Designing a minibinder for acyl-coenzyme A thioesterase THEM4 from Brachyspira

Target sequence, possibly one domain of the protein: MELKVLNKQNNSRMCLVCGFKNDLSLKAEFFELEDKSLCALVTFKDYHQGYPGRVHGGILAAILDETIGRAMMPYTGEDKWGVTTTLTTKYKKPVPINEEIRIIGKITYGNGRMYEGEGYILLNDDTVAVTAKGNYICMSLEQIAEMDPNSEEDWYVEKKETDPQTIAIP

Starting binder: NDDEGLKNEQVRIMYRIAKAALQELIGLLAAKGAPDLVRRAEEALAAVRAYRDNDIDEAHEFFRGVFDLVQELEQWLKANQ

Computed backbone of the complex, before any changes:
Amino acid sequence: MELKVLNKQNNSRMCLVCGFKNDLSLKAEFFELEDKSLCALVTFKDYHQGYPGRVHGGILAAILDETIGRAMMPYTGEDKWGVTTTLTTKYKKPVPINEEIRIIGKITYGNGRMYEGEGYILLNDDTVAVTAKGNYICMSLEQIAEMDPNSEEDWYVEKKETDPQTIAIP
Amino acid sequence: NDDEGLKNEQVRIMYRIAKAALQELIGLLAAKGAPDLVRRAEEALAAVRAYRDNDIDEAHEFFRGVFDLVQELEQWLKANQ
């Protein structure tokens, strides 16, 4: 089914997953869907591979972690920070490089401060290659004494005419 | 007044957030004249202050319950403004 895209989330400057200034980053782009799930779109490169032609399992965990955590934003607003407490990944099938891949994250439980979520990676034949479950603490800057004040130079989104208006979800 | 005996940083974070939220709620609920809700928040705060388990799964379960109450009390305050 085709789900409508409602919003495109900001990226950070140097994050390994989304960093728009990091040449080694996945440069994932994150699209909020009408069912409150989040879809990341990523084309993994050869420097993200583990064994030749397939993405490293740790890279897959990283995109799943960020996608599930970011799925909190429609519930908490963009000025809250998600801190991962647990992440469990299960690997079923390899994920290829050099193809655009959909990663889906959704919140399964939340109470304003603690959130639980699930995520999965879709291959282009709509089969699930990897699943994850995560637990997150939602924090504001006032609740994090050691957090740096954010820099607006480090939090940015480019909205493109080529951005999808719908995402196919099986 | 502190997270004495808690060594897991993520558990300490949950402890600090819960303690701060409950202390603020007690004050706000008292100002609204809601003694039954104040009592519930005070009981939860006492439970938080007594919490000693550093296991992340046990802490997640415990603080999930505390934050469910916090959310309920915050919603009550919103509805009674």

Every structure and outcome here is a model's prediction, and none is a laboratory measurement.

Problem 1. Each step is compared with the reference, the best design so far, which is initially the starting binder. On the binder's third helix, Q71 packs against target N111 and E74 forms a salt bridge with target R113. What do Q71N and E74S do together?

Solution. The pair is a large predicted loss and is dropped. The shorter N71 only grazes target N111, and S74 has no lasting target contact. Both side chains probably fall short of this target loop, and serine also lacks the charge that complemented arginine.

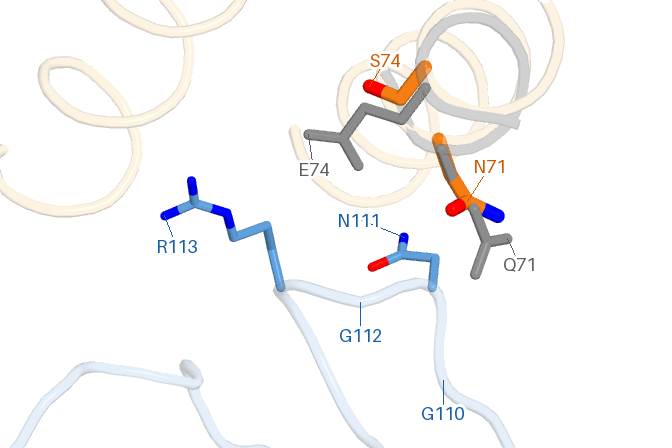
Q71N and E74S beside target residues G110 to R113, with old side chains in gray, new ones in orange and the target in blue. Only one of the repeated predictions is pictured each time, with dashes for its possible hydrogen bonds; some don't hold up in repeat predictions, and the text doesn't count them.

Problem 2. What happens when E74A alone replaces the glutamate that pairs with target R113?

Solution. The design is less likely to bind, by the model, so E74 stays. Alanine makes no steady contact. Elsewhere, binder I17 settles against target R113 and binder R64 adds a hydrogen bond to target Y109, while binder I13 leaves target I137. The missing salt bridge is the likeliest cause of the loss.

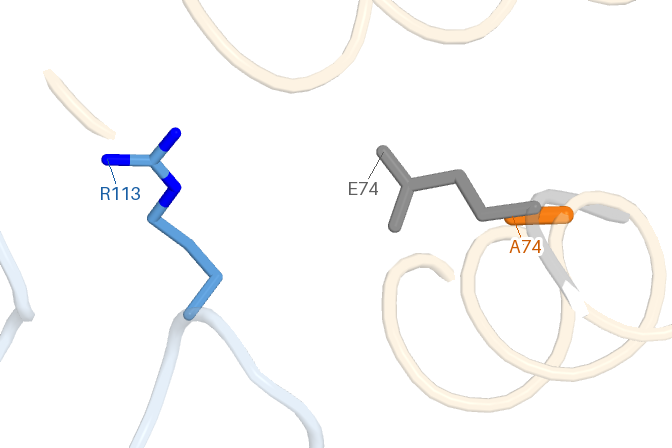
E74A with target R113.

Problem 3. Binder R64, on the third helix, packs on target Y109, forms a salt bridge with target E116 and hydrogen-bonds through its backbone to target N111. Binder Q71 also rests on N111. How do R64N and Q71H fare?

Solution. They are predicted to weaken binding, and neither is kept. N64 retains the packing and backbone bond and forms hydrogen bonds to target N111 and E116, but the salt bridge is gone. H71 hardly reaches N111. Binder H60 also shifts from target E116 toward T85 and T86. Either the lost charge pair or the looser hold on the loop could be responsible.

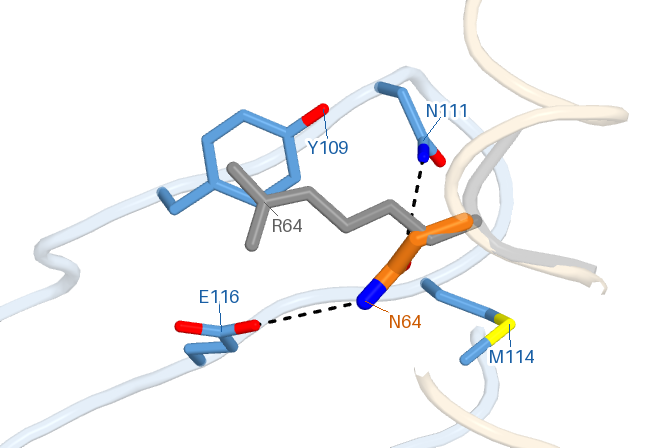
R64N among target Y109, N111, M114 and E116.

Problem 4. Binder F67, also on the third helix, lies against target R113 and M114. What is the effect of F67S?

Solution. Predicted binding is about unchanged, and the reference keeps F67. Serine still touches R113 but not M114, while binder M14 and I17 pick up packing on target T85 and R113, respectively. Those contacts may compensate, or the aromatic ring may contribute less than its size suggests.

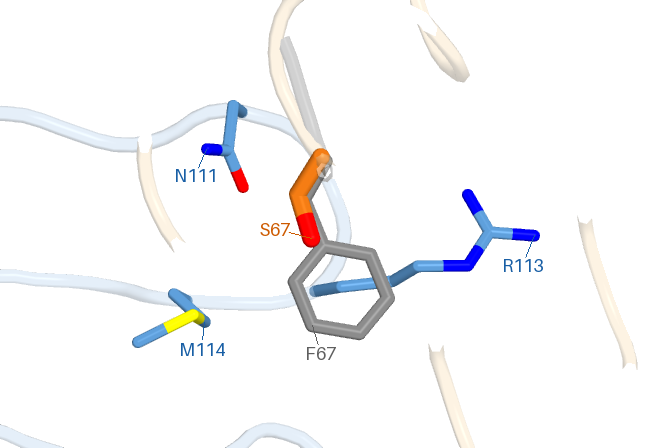
F67S with target N111, R113 and M114.

Problem 5. Binder K7 sits in a loop with no steady target contact. Binder H60, on the third helix, packs on target M114, E116 and N135 and hydrogen-bonds to E116. What follows from K7D and H60N?

Solution. This is a predicted gain, and the design with both substitutions becomes the reference. D7 stays clear of the target. N60 keeps the packing on M114, gives up E116 and N135, and hydrogen-bonds to target T85. A compact amide may suit the threonine hydroxyl well, but the charge reversal at binder position 7 could also matter, and the two effects cannot be separated.

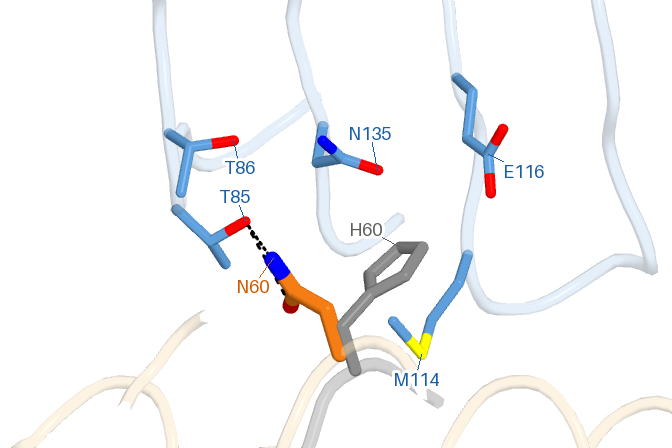
H60N among target T85, T86, M114, E116 and N135.

Problem 6. In the reference, binder N60 bonds to target T85 and packs on M114, while binder Q71 both packs on target N111 and bonds to its backbone. What do N60M and Q71N do?

Solution. By the model, the variant is much less likely to bind, and it is set aside. M60 packs on target T86, M114 and N135, but its side chain cannot replace the bond to T85. N71 touches N111 without bonding to its backbone. Broader packing apparently fails to repay the lost polar interactions.

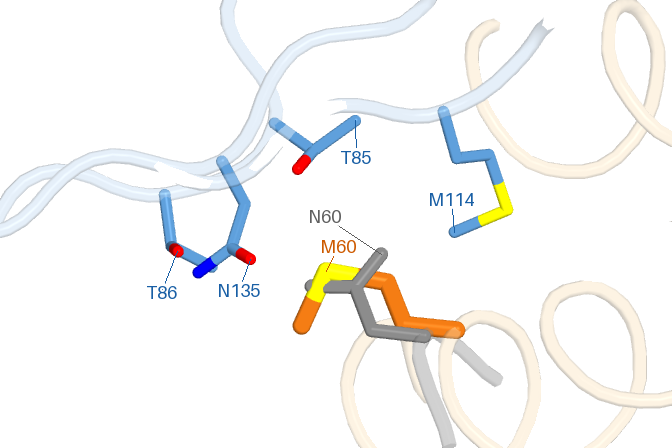
N60M with target T85, T86, M114 and N135.

Problem 7. Binder N60 contacts target T85 and M114, and binder V70, further along the same helix, just brushes target R113. How does the design respond to N60Q and V70L?

Solution. The result is a predicted loss, so the reference stands. Q60 keeps the T85 bond and M114 packing and adds target N135, while L70 packs on R113. The contacts do not explain the outcome, though the longer side chains may fit less comfortably.

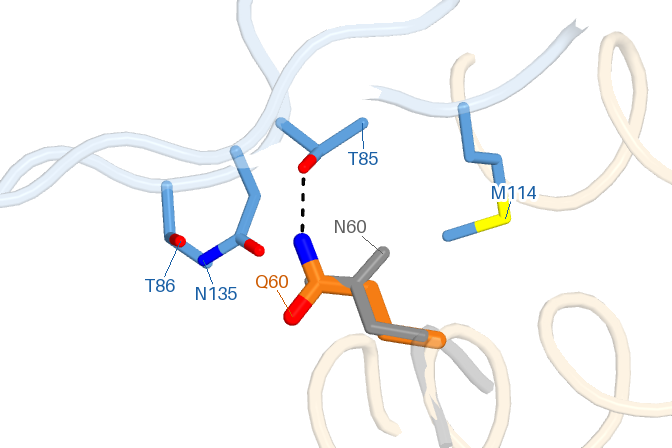
N60Q with target T85, T86, M114 and N135.

Problem 8. Binder E74 forms a salt bridge with target R113. What does E74Y do?

Solution. It is predicted to weaken binding and is not adopted. A tyrosine ring can stack against arginine, but Y74 finds no stable contact. Binder I17 packs on R113, which seems a poor exchange for the charge pair.

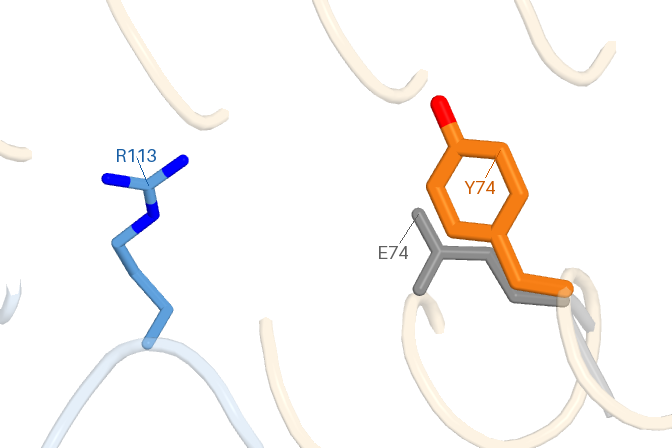
E74Y with target R113.

Problem 9. Binder R64 and E74 form salt bridges with target E116 and R113, respectively. What comes of R64K with E74Q?

Solution. The predicted loss is large, and both are discarded. K64 reproduces arginine's contacts with target Y109, N111 and E116. Q74, similar to glutamate in shape but neutral, loses R113, which binder I17 now touches. This points toward the missing negative charge, although lysine may also be a poorer partner than its contacts suggest.

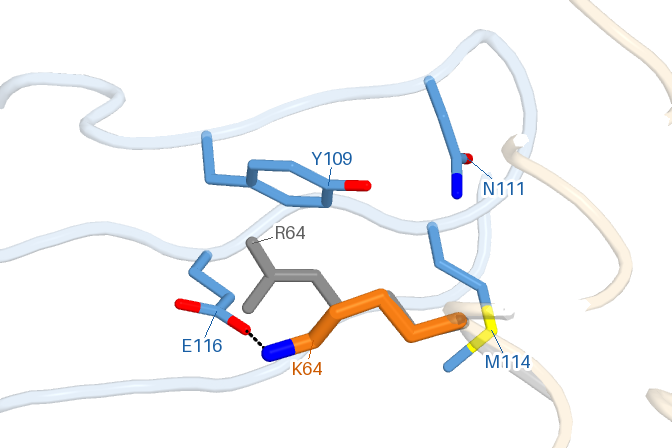
R64K among target Y109, N111, M114 and E116.

Problem 10. Binder R64 engages target Y109, N111 and E116, and binder F67 covers target R113 and M114. What is the outcome of R64E and F67Q?

Solution. The design is far less likely to bind, by the model, and the reference is retained. The binder cannot be placed with confidence, so new contacts cannot be read. Repulsion between E64 and target E116 is a plausible cause, especially since serine was tolerated at binder position 67, but Q67 may contribute.

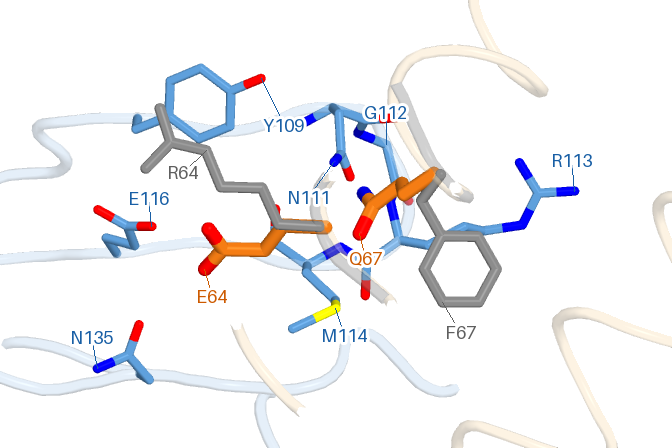
R64E and F67Q, laid onto the reference pose, with target Y109, N111, G112, R113, M114, E116 and N135.

Problem 11. E74L puts a hydrophobic side chain in place of the glutamate paired with target R113. How does it fare?

Solution. Leucine is predicted to weaken binding greatly, and E74 remains. L74 has no steady partner, though binder F63 gains packing on target M114. The lost salt bridge again offers a reason, but the contacts do not show why leucine costs more than alanine or tyrosine.

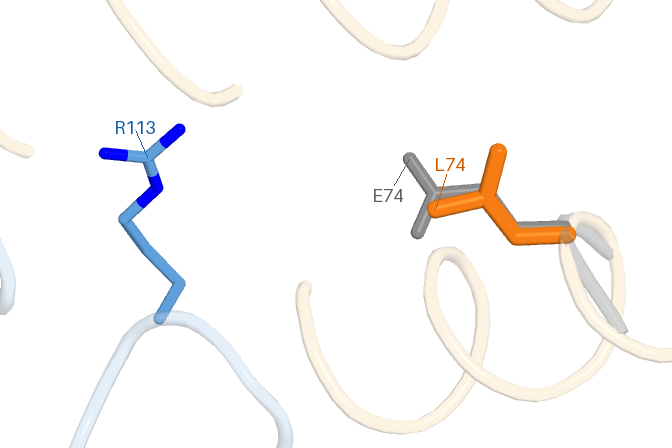
E74L with target R113.

Problem 12. Binder I17, on the first helix, only skims target R113 and I137. What does I17Q change?

Solution. The model sees no real gain or loss, so I17 stays. Q17 hydrogen-bonds to the backbone of target C138, and binder F63 packs on target M114. A new hydrogen bond may bring little when it merely replaces bonds to water.

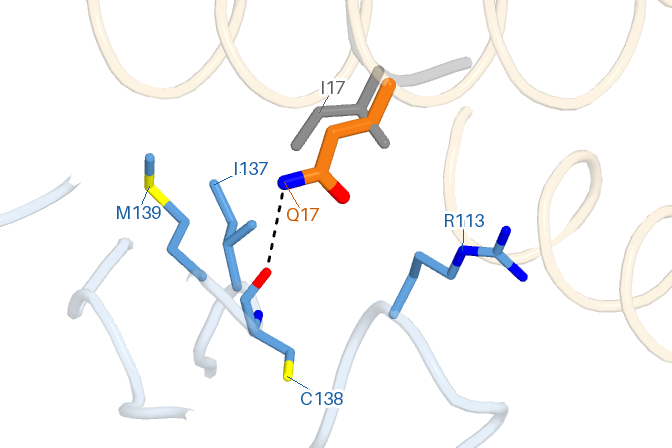
I17Q near target R113, I137, C138 and M139.

Problem 13. Binder I13, on the first helix, packs on target I137 and M139. Binder D68, on the third, hydrogen-bonds to target Y109 and N111. What happens with I13V and D68S?

Solution. Together they make binding less likely, by the model, and are left behind. V13 touches the same hydrophobic residues, while S68 keeps the bond to Y109 but loses N111. Serine probably cannot bridge these partners as a carboxylate does, and the smaller valine may also pack less fully.

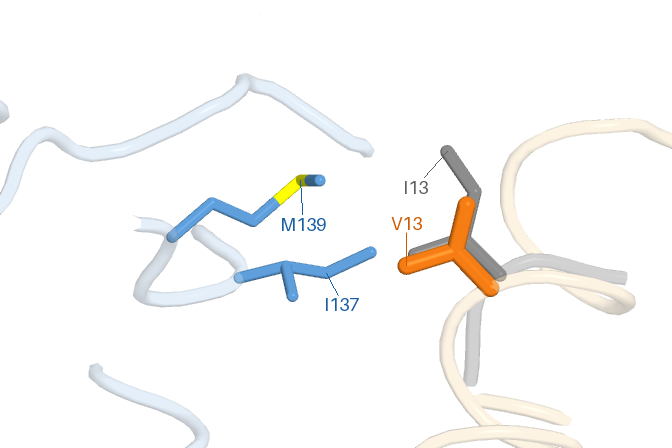
I13V against target I137 and M139.

Problem 14. What does E74H do at the position where the binder's glutamate meets target R113?

Solution. Histidine brings a predicted loss and is not carried forward. H74 makes no lasting contact, and binder I17 again packs on R113. Polarity without a negative charge appears insufficient here.

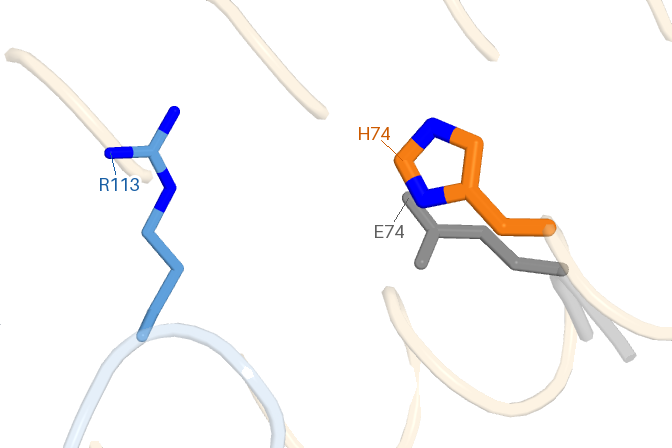
E74H with target R113.

Problem 15. Binder I56, early in the third helix, packs on target T85 and T86, while binder E74 pairs with target R113. How do I56L and E74I fare?

Solution. They are predicted to weaken binding sharply, and the reference holds. The model finds no reliable arrangement for the complex. Since leucine at binder position 74 was very costly by itself, E74I could account for this, leaving the effect of I56L unknown.

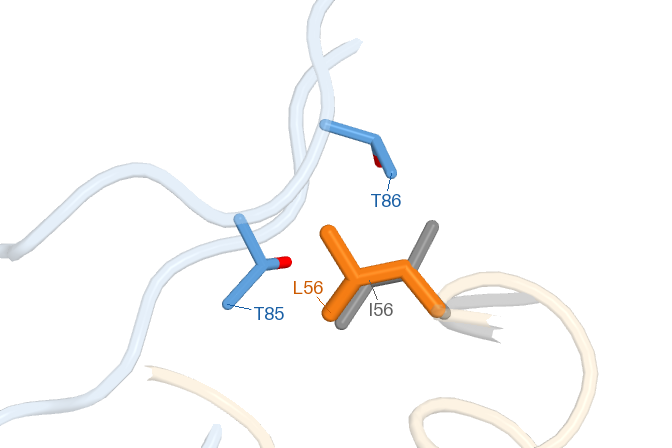
I56L with target T85 and T86.

Problem 16. Binder V70 lightly touches target R113, and binder Q71 packs on target N111 and bonds to its backbone. What results from V70Y and Q71E?

Solution. This pair is a large predicted loss and is dropped. Y70 hydrogen-bonds to R113, but binder E74 loses its salt bridge to that arginine. E71 still packs on N111 without the backbone bond, perhaps because glutamate lacks glutamine's hydrogen bond donor. Tyrosine may be competing for R113, so even an unchanged residue can lose its role.

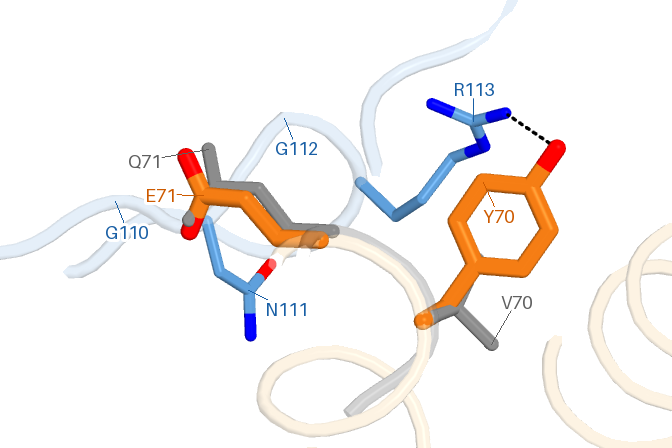
V70Y and Q71E beside target residues G110 to R113.

Problem 17. Binder Q10, on the first helix, hydrogen-bonds to the backbone of target T84 and packs on target T85 and I137. What is the effect of Q10K?

Solution. Lysine is predicted to strengthen binding, and this design becomes the reference. K10 keeps the T84 bond and T85 packing, and exchanges I137 for target V83. Its long hydrocarbon stem probably lies well along this strand, while its charged tip can donate a hydrogen bond to a backbone carbonyl.

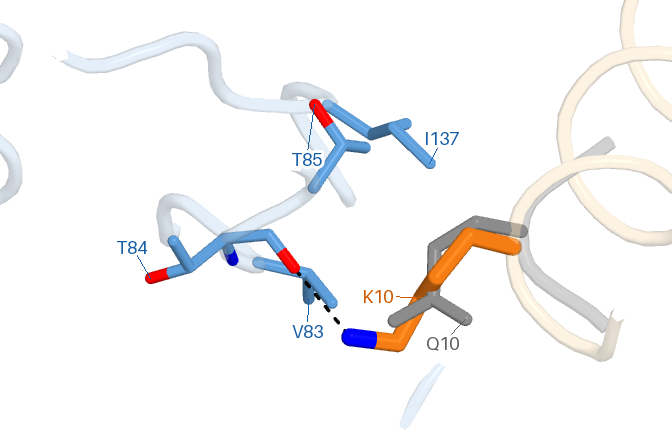
Q10K with target V83, T84, T85 and I137.

The best design overall carries K7D, H60N and Q10K. By the model, it is far more likely to bind than the starting binder, and its interface is predicted with confidence.

Final binder: NDDEGLDNEKVRIMYRIAKAALQELIGLLAAKGAPDLVRRAEEALAAVRAYRDNDIDEANEFFRGVFDLVQELEQWLKANQ

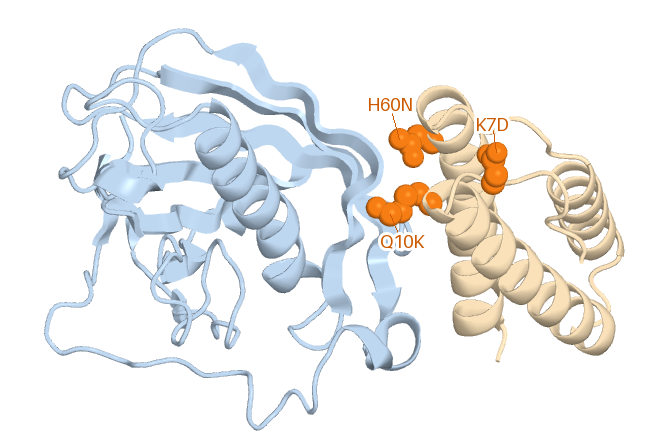
The final complex, with the target in pale blue, the binder in pale orange and side chains that differ from the start as orange spheres.

The predictions favor, most clearly, glutamate at binder position 74 facing target R113. Every replacement tried alone was a predicted loss, whether small, hydrophobic, aromatic or polar. They also favor lysine over glutamine at position 10, against target V83 to T85.

Paired substitutions give less certain support to arginine at binder position 64 opposite target E116, aspartate at 68 bridging target Y109 and N111, glutamine at 71 reaching the N111 backbone, and compact asparagine at 60 bonding to target T85. Binder I13, M14 and I56 supply hydrophobic packing on target M114, I137, M139, T85 and T86, though none was varied alone. Positions 17 and 67 each tolerate the polar replacement tried alone there.

The predictions argue against removing the charge at binder position 74, placing an acid opposite target E116, shortening the side chains that reach target N111, or adding bulk at position 70 beside target R113. On this surface, they favor well-matched charges and hydrogen bonds over extra contact alone.